# Editing an antibody against an HI0074 family protein

The starting design is an antibody Fv that sits across a mostly helical surface of its target, a bacterial nucleotidyltransferase substrate-binding protein of the HI0074 family. All structures and binding outcomes here are computed predictions, not laboratory measurements.

Target sequence: MDNDVRWKQRLDNFRKAILQLTEFIEKPELNKFEKQGLIQCFEYTFELAWKTMKDYLEEQGFTIKSPRMAIQTGFQIQLLQDGHVWIDALEKRNLMAHTYDENLTNEAEGLIRTSYYAMLQALFCALEGMA

Starting design: VH: QVQLVQSGAEVKKPGASVKVSCKVSGYSITDLAVHWVRQAPGKGLEWMGGFEPVFDKIIYAQKFQGRVTMTEDTSTDTAYMELSSLRSEDTAVYYCATDNLESTSVSKLDPWGRGTLVTVSS VL: QSALTQPPSASGSPGQSVTISCTGTSSDVGGLSVISWYQQHPGKAPKLMIYETFKRPSGVPDRFSGSKSGNTASLTVSGLQAEDEADYYCSSYDSSKSIHVFGTGTKVTVL

Predicted structure:
């Protein structure tokens, strides 16, 4: 299999995660349980995104030891267009997972809707175009 | 184990410049983002600037913009901070500190150099 | 960018707990922003004690803990020991501007 590489196999799971995230985004009003689901879906999708990117970059000959190295390298080779959004997401995702505070949950939903969803879609589209 | 070895103490007159060095050992400087932080006697920590890997450039704190230059020599794994037009209020201990690019965190500086005292007096 | 606000001093007896506050705004301390804490003994370089608001680097004892509520982050030192007498600084990182901001510092005295 000339193109049976790890990042292409992971890309399929990344696609499924984006589709599930899209279902949340397309619903404009979420109850508190759905907001928790959105946040969990974002965290899972973000994890798949950077790991798929890591596998792709390693195939290209880079050494990737962390999510931050994946983001840095992806930006430098123009796979990513907005490195600040990725670094902001990396910084904030851990607090998203550990809050029951309604204000923090609403902030997380806002960031996902306005910034992080488009960020994830852009990477997926870039990688899919190379598969 | 990353170690940061800074140059020795310096005494300068107002209007002069100083160039402090920070040699990295145990790690390649290209795997770190070096930052510079100063502390005037009896005062708190003040971030001066550092390397931002996403933009592949140095970001300077606004207060020091135009007076400070931060450079790196990858062949010797040494970072430099040069502060010009020195004034008495620039008397401080100057620290280098590192942000390890292999870390998942973007909000921490670890480890730090032992500091370089720069005294500005006439 | 203004320094983050800390009380200038705090004290406790051995075995007690001391909590140090770090107050900023919704854009630097509050919300989903993260905070680091540094310990500095006299004449020494700062040492990282807490990062990402709650996490301890390897080698930092679990009696050091971080928390946050609203626009105030806190460092708690439980089971206070003589070696905990030091200055403590909080710090935030503004990822949009790529800048670090330190707090004003708190001197902890062990009575």
């Amino acid at each position: 299999m000339d193109n049976d590489v790890r990042w292409k196999q992971r890309l399929d799971n990344f696609r499924k995660a984006i589709l599930q995230l899209t279902e949340f985004i397309e619903k404009p009003e979420l109850n508190k349980f759905e907001k928790q689901g959105l946040i969990q879906c974002f965290e899972y999708t973000f994890e798949l995104a950077w790991k798929t990117m890591k596998d792709y970059l390693e195939e290209q000959g880079f050494t990737i030891k962390s999510p931050r190295m994946a983001i840095q390298t992806g930006f430098q080779i123009q796979l990513l267009q907005d490195g600040h959004v990725w670094i902001d997401a990396l910084e904030k995702r851990n607090l998203m997972a550990h809050t029951y505070d309604e204000n923090l949950t609403n902030e997380a939903e806002g960031l996902i809707r306005t910034s992080y969803y488009a960020m994830l879609q852009a990477l997926f589209c870039a990688l899919e175009g190379m598969a | 184990q990353v170690q940061l070895v800074q140059s020795g103490a310096e005494v300068k007159k107002p209007g002069a410049s100083v160039k402090v060095s920070c040699k990295v050992s145990g790690y390649s400087i290209t795997d770190l983002a070096v930052h510079w932080v100063r502390q005037a006697p009896g005062k708190g920590l003040e971030w001066m600037g550092g390397f931002e890997p996403v933009f592949d450039k140095i970001i300077y704190a606004q207060k020091f913009q135009g007076r400070v230059t931060m450079t790196e020599d990858t062949s010797t794994d040494t970072a430099y901070m040069e502060l010009s037009s020195l004034r008495s209020e620039d008397t401080a201990v100057y620290y280098c500190a590192t942000d390890n690019l292999e870390s998942t965190s973007v909000s921490k500086l670890d480890p730090w150099g032992r500091g370089t005292l720069v005294t500005v007096s006439s | 960018q203004s320094a983050l606000t800390q009380p200038p001093s705090a004290s406790g007896s051995p075995g007690q707990s001391v909590t140090i506050s770090c107050t900023g705004t919704s854009s630097d301390v509050g919300g989903l922003s993260v905070i680091s804490w540094y310990q500095q003994h006299p004449g020494k370089a700062p040492k990282l004690m807490i990062y990402e608001t709650f996490k301890r680097p390897s080698g930092v004892p679990d009696r050091f803990s971080g928390s946050k509520s609203g626009n105030t982050a806190s460092l708690t030192v439980s089971g206070l020991q003589a070696e905990d007498e030091a200055d403590y600084y909080c710090s935030s990182y503004d990822s949009s501007k790529s800048i670090h901001v330190f707090g004003t510092g708190t001197k902890v005295t062990v009575l």

Numbering runs sequentially along each chain. The heavy-chain CDR-H3 loop gathers around target R68, while CDR-H2 lies against target Q72, F75 and H84. The light-chain loops cover a stretch of the target from H84 to A108. Each candidate edits the baseline, meaning the best design so far.

## 1. Heavy-chain P53G + light-chain L32V

Heavy-chain P53 rests on target Q72. Light-chain L32 nestles among target K92, L95, M96, E107 and A108.

It would seem that these edits leave predicted affinity far lower. No reliable pose emerges, so the new contacts are unknown. A floppier loop and a shorter hydrophobic side chain are both plausible causes. The starting design remains the baseline.

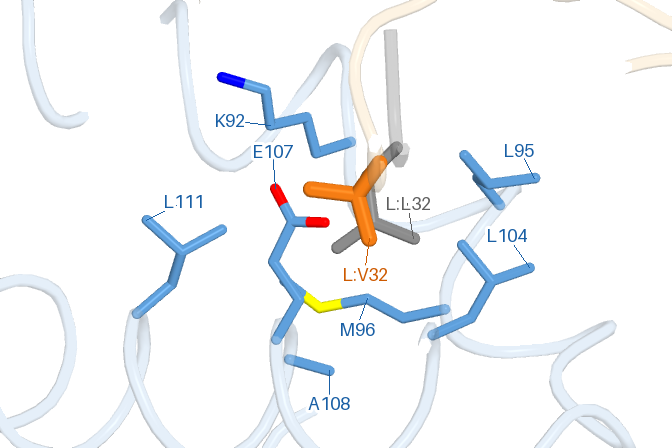
Light-chain L32V near target K92, L95, M96 and E107, with the old side chain gray, the new one orange and target residues blue. In every panel, a dashed line is a polar contact in that particular model; only those that persist from model to model count as bonds in the text.

## 2. Light-chain F54L + S96Y

Light-chain F54 leans on target L95, and light-chain S96 only grazes target H84.

With these edits, the antibody is predicted to bind more readily. L54 keeps the contact with target L95, though light-chain V34 loses its own. Y96 spreads across target H84, V85 and D88. The ring's broad surface may explain the gain, but neither edit is tested alone. Both enter the baseline.

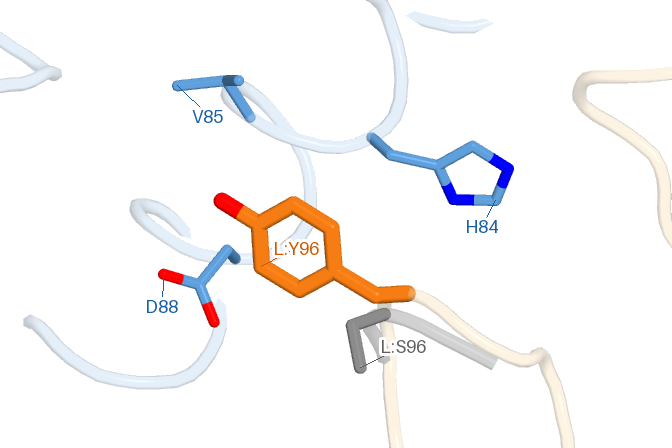
Light-chain S96Y beside target H84, V85 and D88.

## 3. Heavy-chain F55W + V106T

Heavy-chain F55 touches target F75 and H84, while heavy-chain V106 sits among target R68, I87 and E91.

The pair makes the modelled antibody bind worse and is dropped. Both positions keep their neighbors and add a hydrogen bond, W55 to target H84 and T106 to target E91. Burying a polar group means stripping away its water, a cost these bonds may not repay.

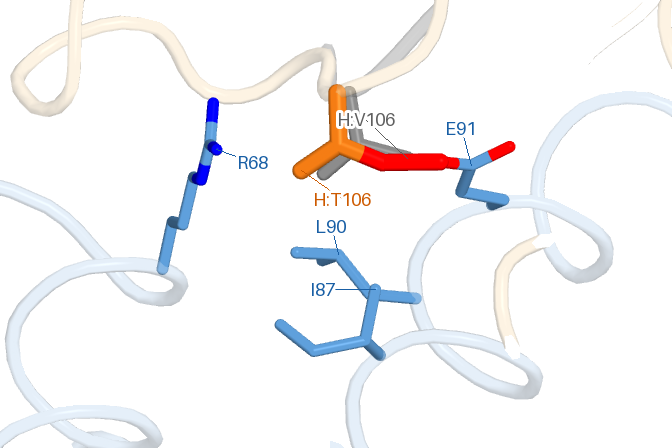
Heavy-chain V106T among target R68, I87, L90 and E91.

## 4. Heavy-chain F55L + light-chain E52L

Heavy-chain F55 lies against target F75 and H84. Light-chain E52 touches target N94 and shares a backbone hydrogen bond with it.

Predicted binding is about level with the baseline, which stays. Both leucines keep the same partners. The bond to N94 goes, but heavy-chain V106 and S107 gain hydrogen bonds to target E91, and light-chain V34 regains target L95. Gains and losses may cancel.

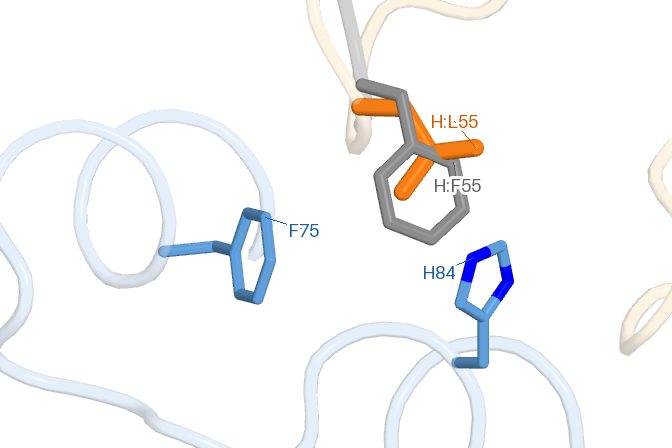
Heavy-chain F55L against target F75 and H84.

## 5. Light-chain L32S + Y96I

Light-chain L32 occupies a patch formed by target K92, L95, M96, L104, E107 and A108. Light-chain Y96 covers target H84, V85 and D88.

With both edits present, the antibody's hold is expected to loosen sharply. S32 keeps only target K92 and a backbone hydrogen bond to E107, while I96 reaches only target H84. Lost packing at both sites is the likely cause, and neither edit is kept.

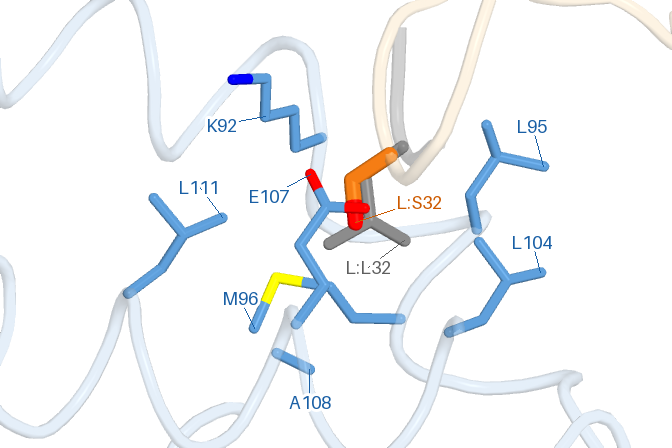
Light-chain L32S facing target K92, L95, M96 and E107.

## 6. Heavy-chain T104M + light-chain G31Y

Heavy-chain T104 rests on target P67. Light-chain G31 skims target L95, L104 and E107.

These edits appear to leave computed affinity lower, so the baseline stands. M104 still meets target P67, and Y31 lies against target N103, L104 and E107, with a backbone hydrogen bond to the last. The contacts don't explain the decline, though glycine may allow a loop shape that larger residues resist.

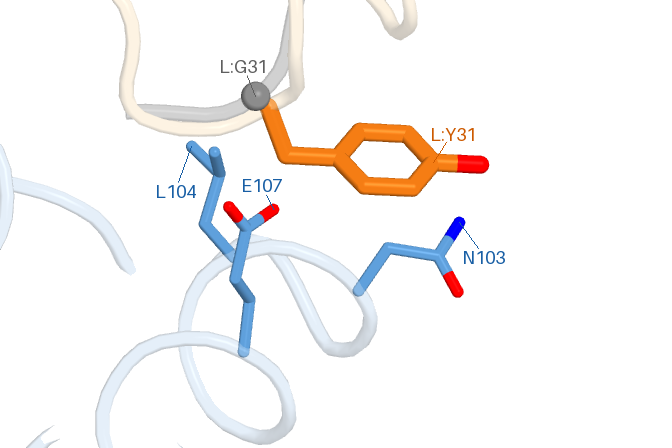
Light-chain G31Y beside target N103, L104 and E107.

## 7. Heavy-chain S103D + S105E

Heavy-chain S103 brushes target S66 and R68, and heavy-chain S105 has a backbone hydrogen bond to R68.

Carrying this pair, the antibody is predicted to bind less readily. The backbone bond survives and D103 stays at the fringe of R68, but neither acid forms a salt bridge. The added charges may repel each other in an already acidic loop. Both serines stay.

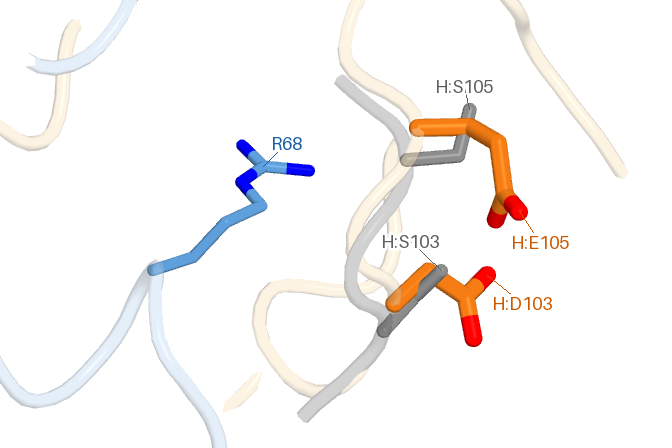
Heavy-chain S103D + S105E near target R68.

## 8. Light-chain L32F + Y96S

Light-chain L32 sits in the patch around target L95 and M96, while light-chain Y96 spans target H84, V85 and D88.

The edits make predicted binding far worse and are discarded. F32 keeps leucine's neighbors and adds target T99, but loses the backbone hydrogen bond to target E107. S96 makes no lasting contact. An awkward fit for phenylalanine, the missing tyrosine, or both could be responsible.

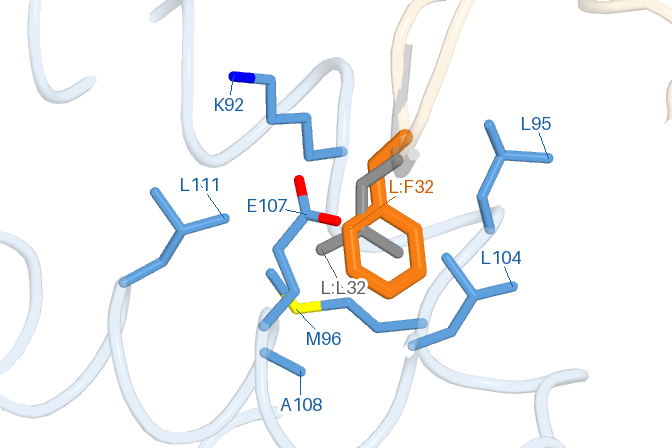
Light-chain L32F among target L95, M96, L104 and E107.

## 9. Heavy-chain F55Y + light-chain Y96V

Both old residues touch target H84. Heavy-chain F55 also meets target F75, and light-chain Y96 meets target V85 and D88.

Computed binding is down against the baseline, which is retained. Y55 adds hydrogen bonds to H84, including its backbone, while V96 contacts H84 alone. The new bonds may not make up for the lost aromatic surface.

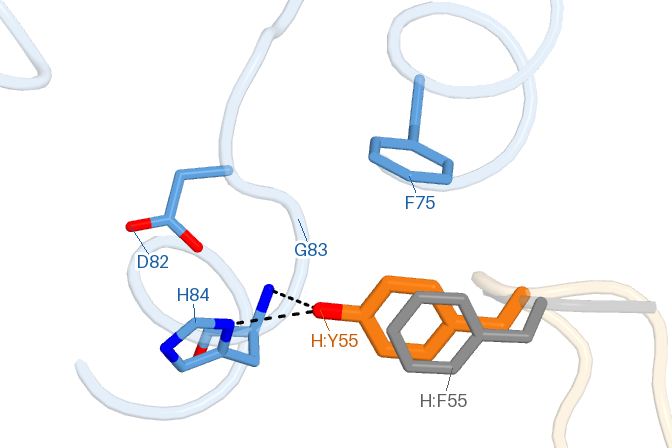
Heavy-chain F55Y near target F75, D82, G83 and H84.

## 10. Light-chain G31I

Light-chain G31 makes only glancing contact with target L95, L104 and E107.

With isoleucine here, the antibody's hold is expected to loosen. I31 presses against target N103, L104 and E107, but neighboring light-chain L32 loses its backbone hydrogen bond to E107. This lone edit suggests that the loop accommodates bulk poorly here, consistent with candidate 6. Glycine stays.

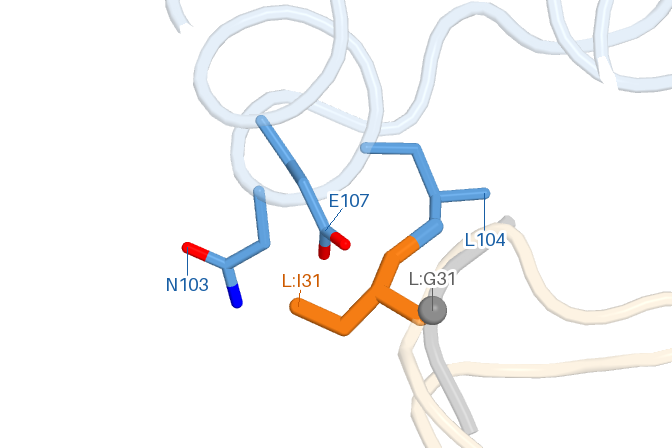
Light-chain G31I beside target N103, L104 and E107.

## 11. Heavy-chain L101Y

Heavy-chain L101 shares a backbone hydrogen bond with target S66.

It would seem that L101Y lowers predicted affinity. Tyrosine preserves the bond and adds contact with target M69 and Q72, so the contacts offer no explanation. The baseline keeps leucine.

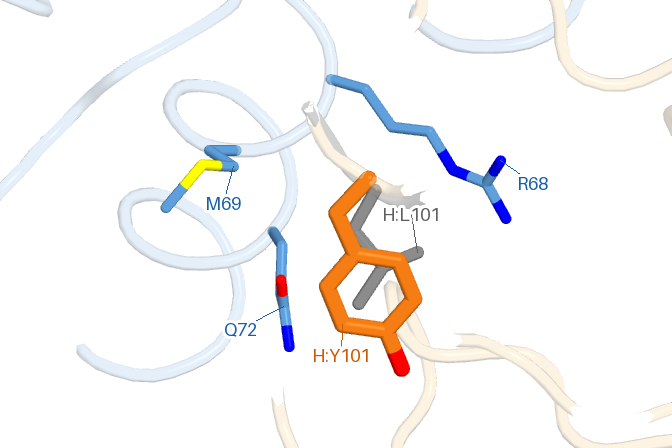
Heavy-chain L101Y near target R68, M69 and Q72.

## 12. Heavy-chain V54L

Heavy-chain V54 sits against target F75, G83 and I87.

With V54L, the modelled antibody binds more readily. Leucine keeps target F75 and G83 and trades I87 for Q72 and H84, so its longer side chain probably fits this surface better. Elsewhere, light-chain V34 regains target L95, and light-chain S95 loses its hydrogen bond to target D88. The edit joins the baseline.

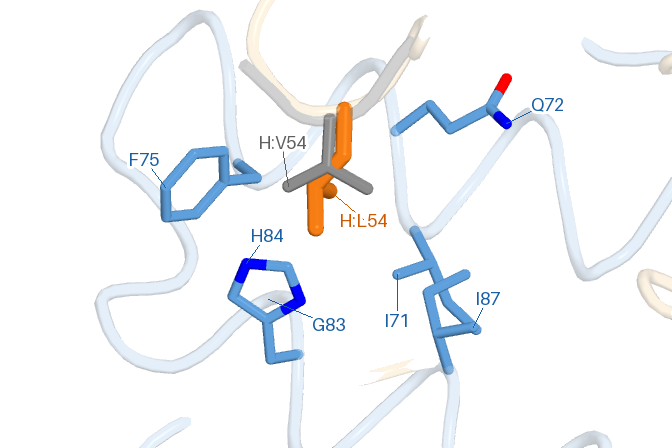
Heavy-chain V54L among target Q72, F75, G83, H84 and I87.

## 13. Heavy-chain D56L + light-chain S95N

Heavy-chain D56 hardly reaches target Q76. Light-chain S95 has a backbone hydrogen bond to target H84.

Together, the edits make predicted binding better. L56 settles against Q76, while N95 keeps the existing bond, adds another to the H84 backbone and touches target I87. CDR-H3 contacts also shift, with heavy-chain E102 taking over from L101 in bonding to target S66. A closer fit at either edited site could contribute, and both edits carry forward.

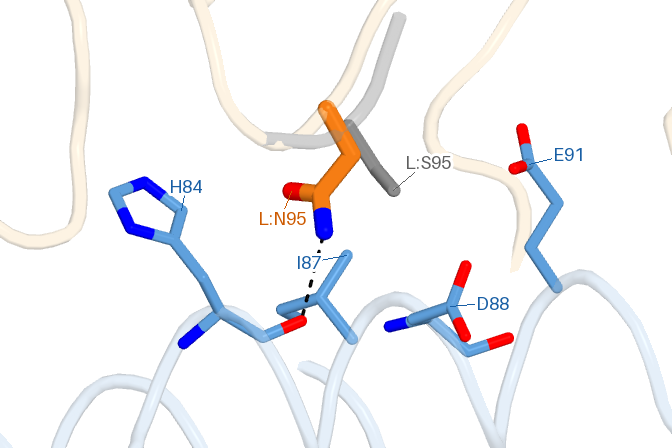
Light-chain S95N beside target H84, I87, D88 and E91.

## 14. Heavy-chain D99S + light-chain S98T

Heavy-chain D99 forms a salt bridge with target R68, and light-chain S98 grazes target H84.

Predicted binding is down from the baseline. S99 offers R68 a hydrogen bond without the opposite charge, and T98 remains peripheral. Light-chain N95 swaps its bonds to target H84 for one to D88, and light-chain L54 loses target L95. The missing salt bridge is a likely contributor. Neither edit is kept.

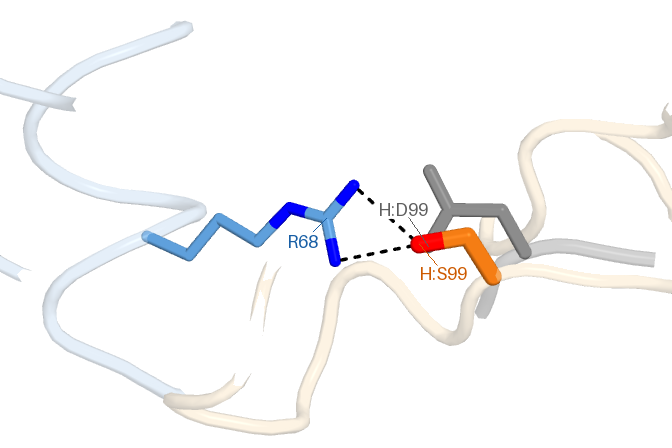
Heavy-chain D99S facing target R68.

## 15. Heavy-chain T104D + light-chain Y96S

Heavy-chain T104 contacts target P67, while light-chain Y96 lies across target H84, V85 and D88.

With this pair present, the antibody's hold is expected to loosen. D104 keeps P67 and gains a salt bridge to target R93, but S96 only brushes H84. Losing the tyrosine may outweigh any benefit from the charge pair. The baseline is unchanged.

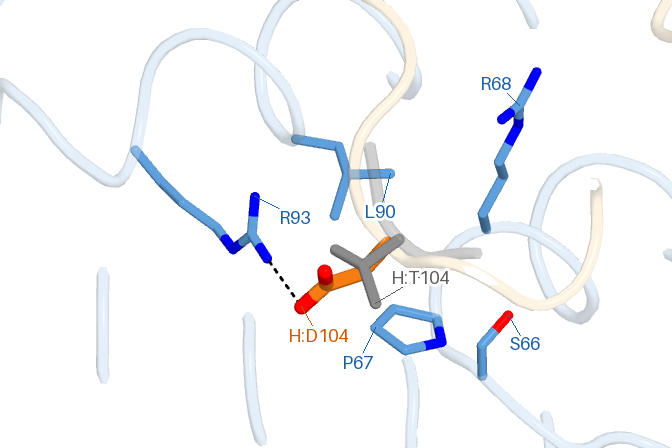
Heavy-chain T104D near target P67, R68 and R93.

## What this target wants

The best design is candidate 13, predicted to bind far better than the start. It carries heavy-chain V54L + D56L and light-chain F54L + S95N + S96Y.

Final design: VH: QVQLVQSGAEVKKPGASVKVSCKVSGYSITDLAVHWVRQAPGKGLEWMGGFEPLFLKIIYAQKFQGRVTMTEDTSTDTAYMELSSLRSEDTAVYYCATDNLESTSVSKLDPWGRGTLVTVSS VL: QSALTQPPSASGSPGQSVTISCTGTSSDVGGLSVISWYQQHPGKAPKLMIYETLKRPSGVPDRFSGSKSGNTASLTVSGLQAEDEADYYCSSYDNYKSIHVFGTGTKVTVL

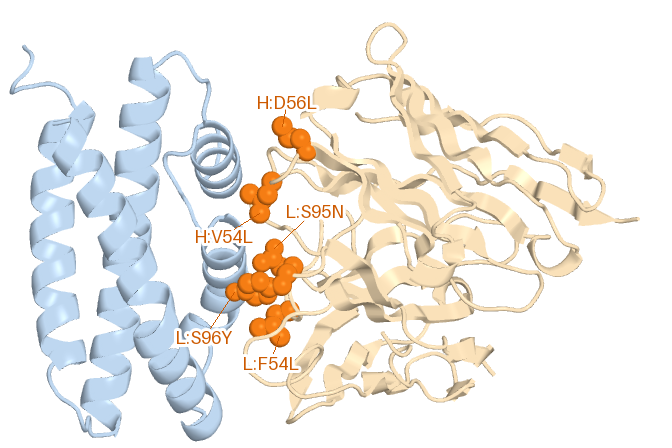
The final complex, with the target pale blue, the antibody pale orange and side chains that differ from the start as orange spheres.

On the light-chain side, the predictions favor leucine at 32 for the largely hydrophobic patch around target L95, M96 and L104, with glycine beside it at 31. Around target H84, they favor a hydrogen-bonding asparagine at light-chain 95 and a broad tyrosine at 96. Every candidate replacing light-chain L32 or Y96 fares worse, although each includes a second edit.

On the heavy-chain side, they favor leucine at 54 against target F75, the only gain traced to a single edit. Leucine at 56 appears to suit target Q76, and 55 seems to accept either phenylalanine or leucine. Around target R68, the favored arrangement keeps acidic heavy-chain D99, nonpolar V106 and the backbone hydrogen bonds at N100 and S105.

The predictions argue against bulk at light-chain 31, tyrosine at heavy-chain 101 and paired acids at heavy-chain 103 and 105. They also caution against giving up established packing for a new hydrogen bond or salt bridge, since several candidates gain such a bond and still lose predicted affinity.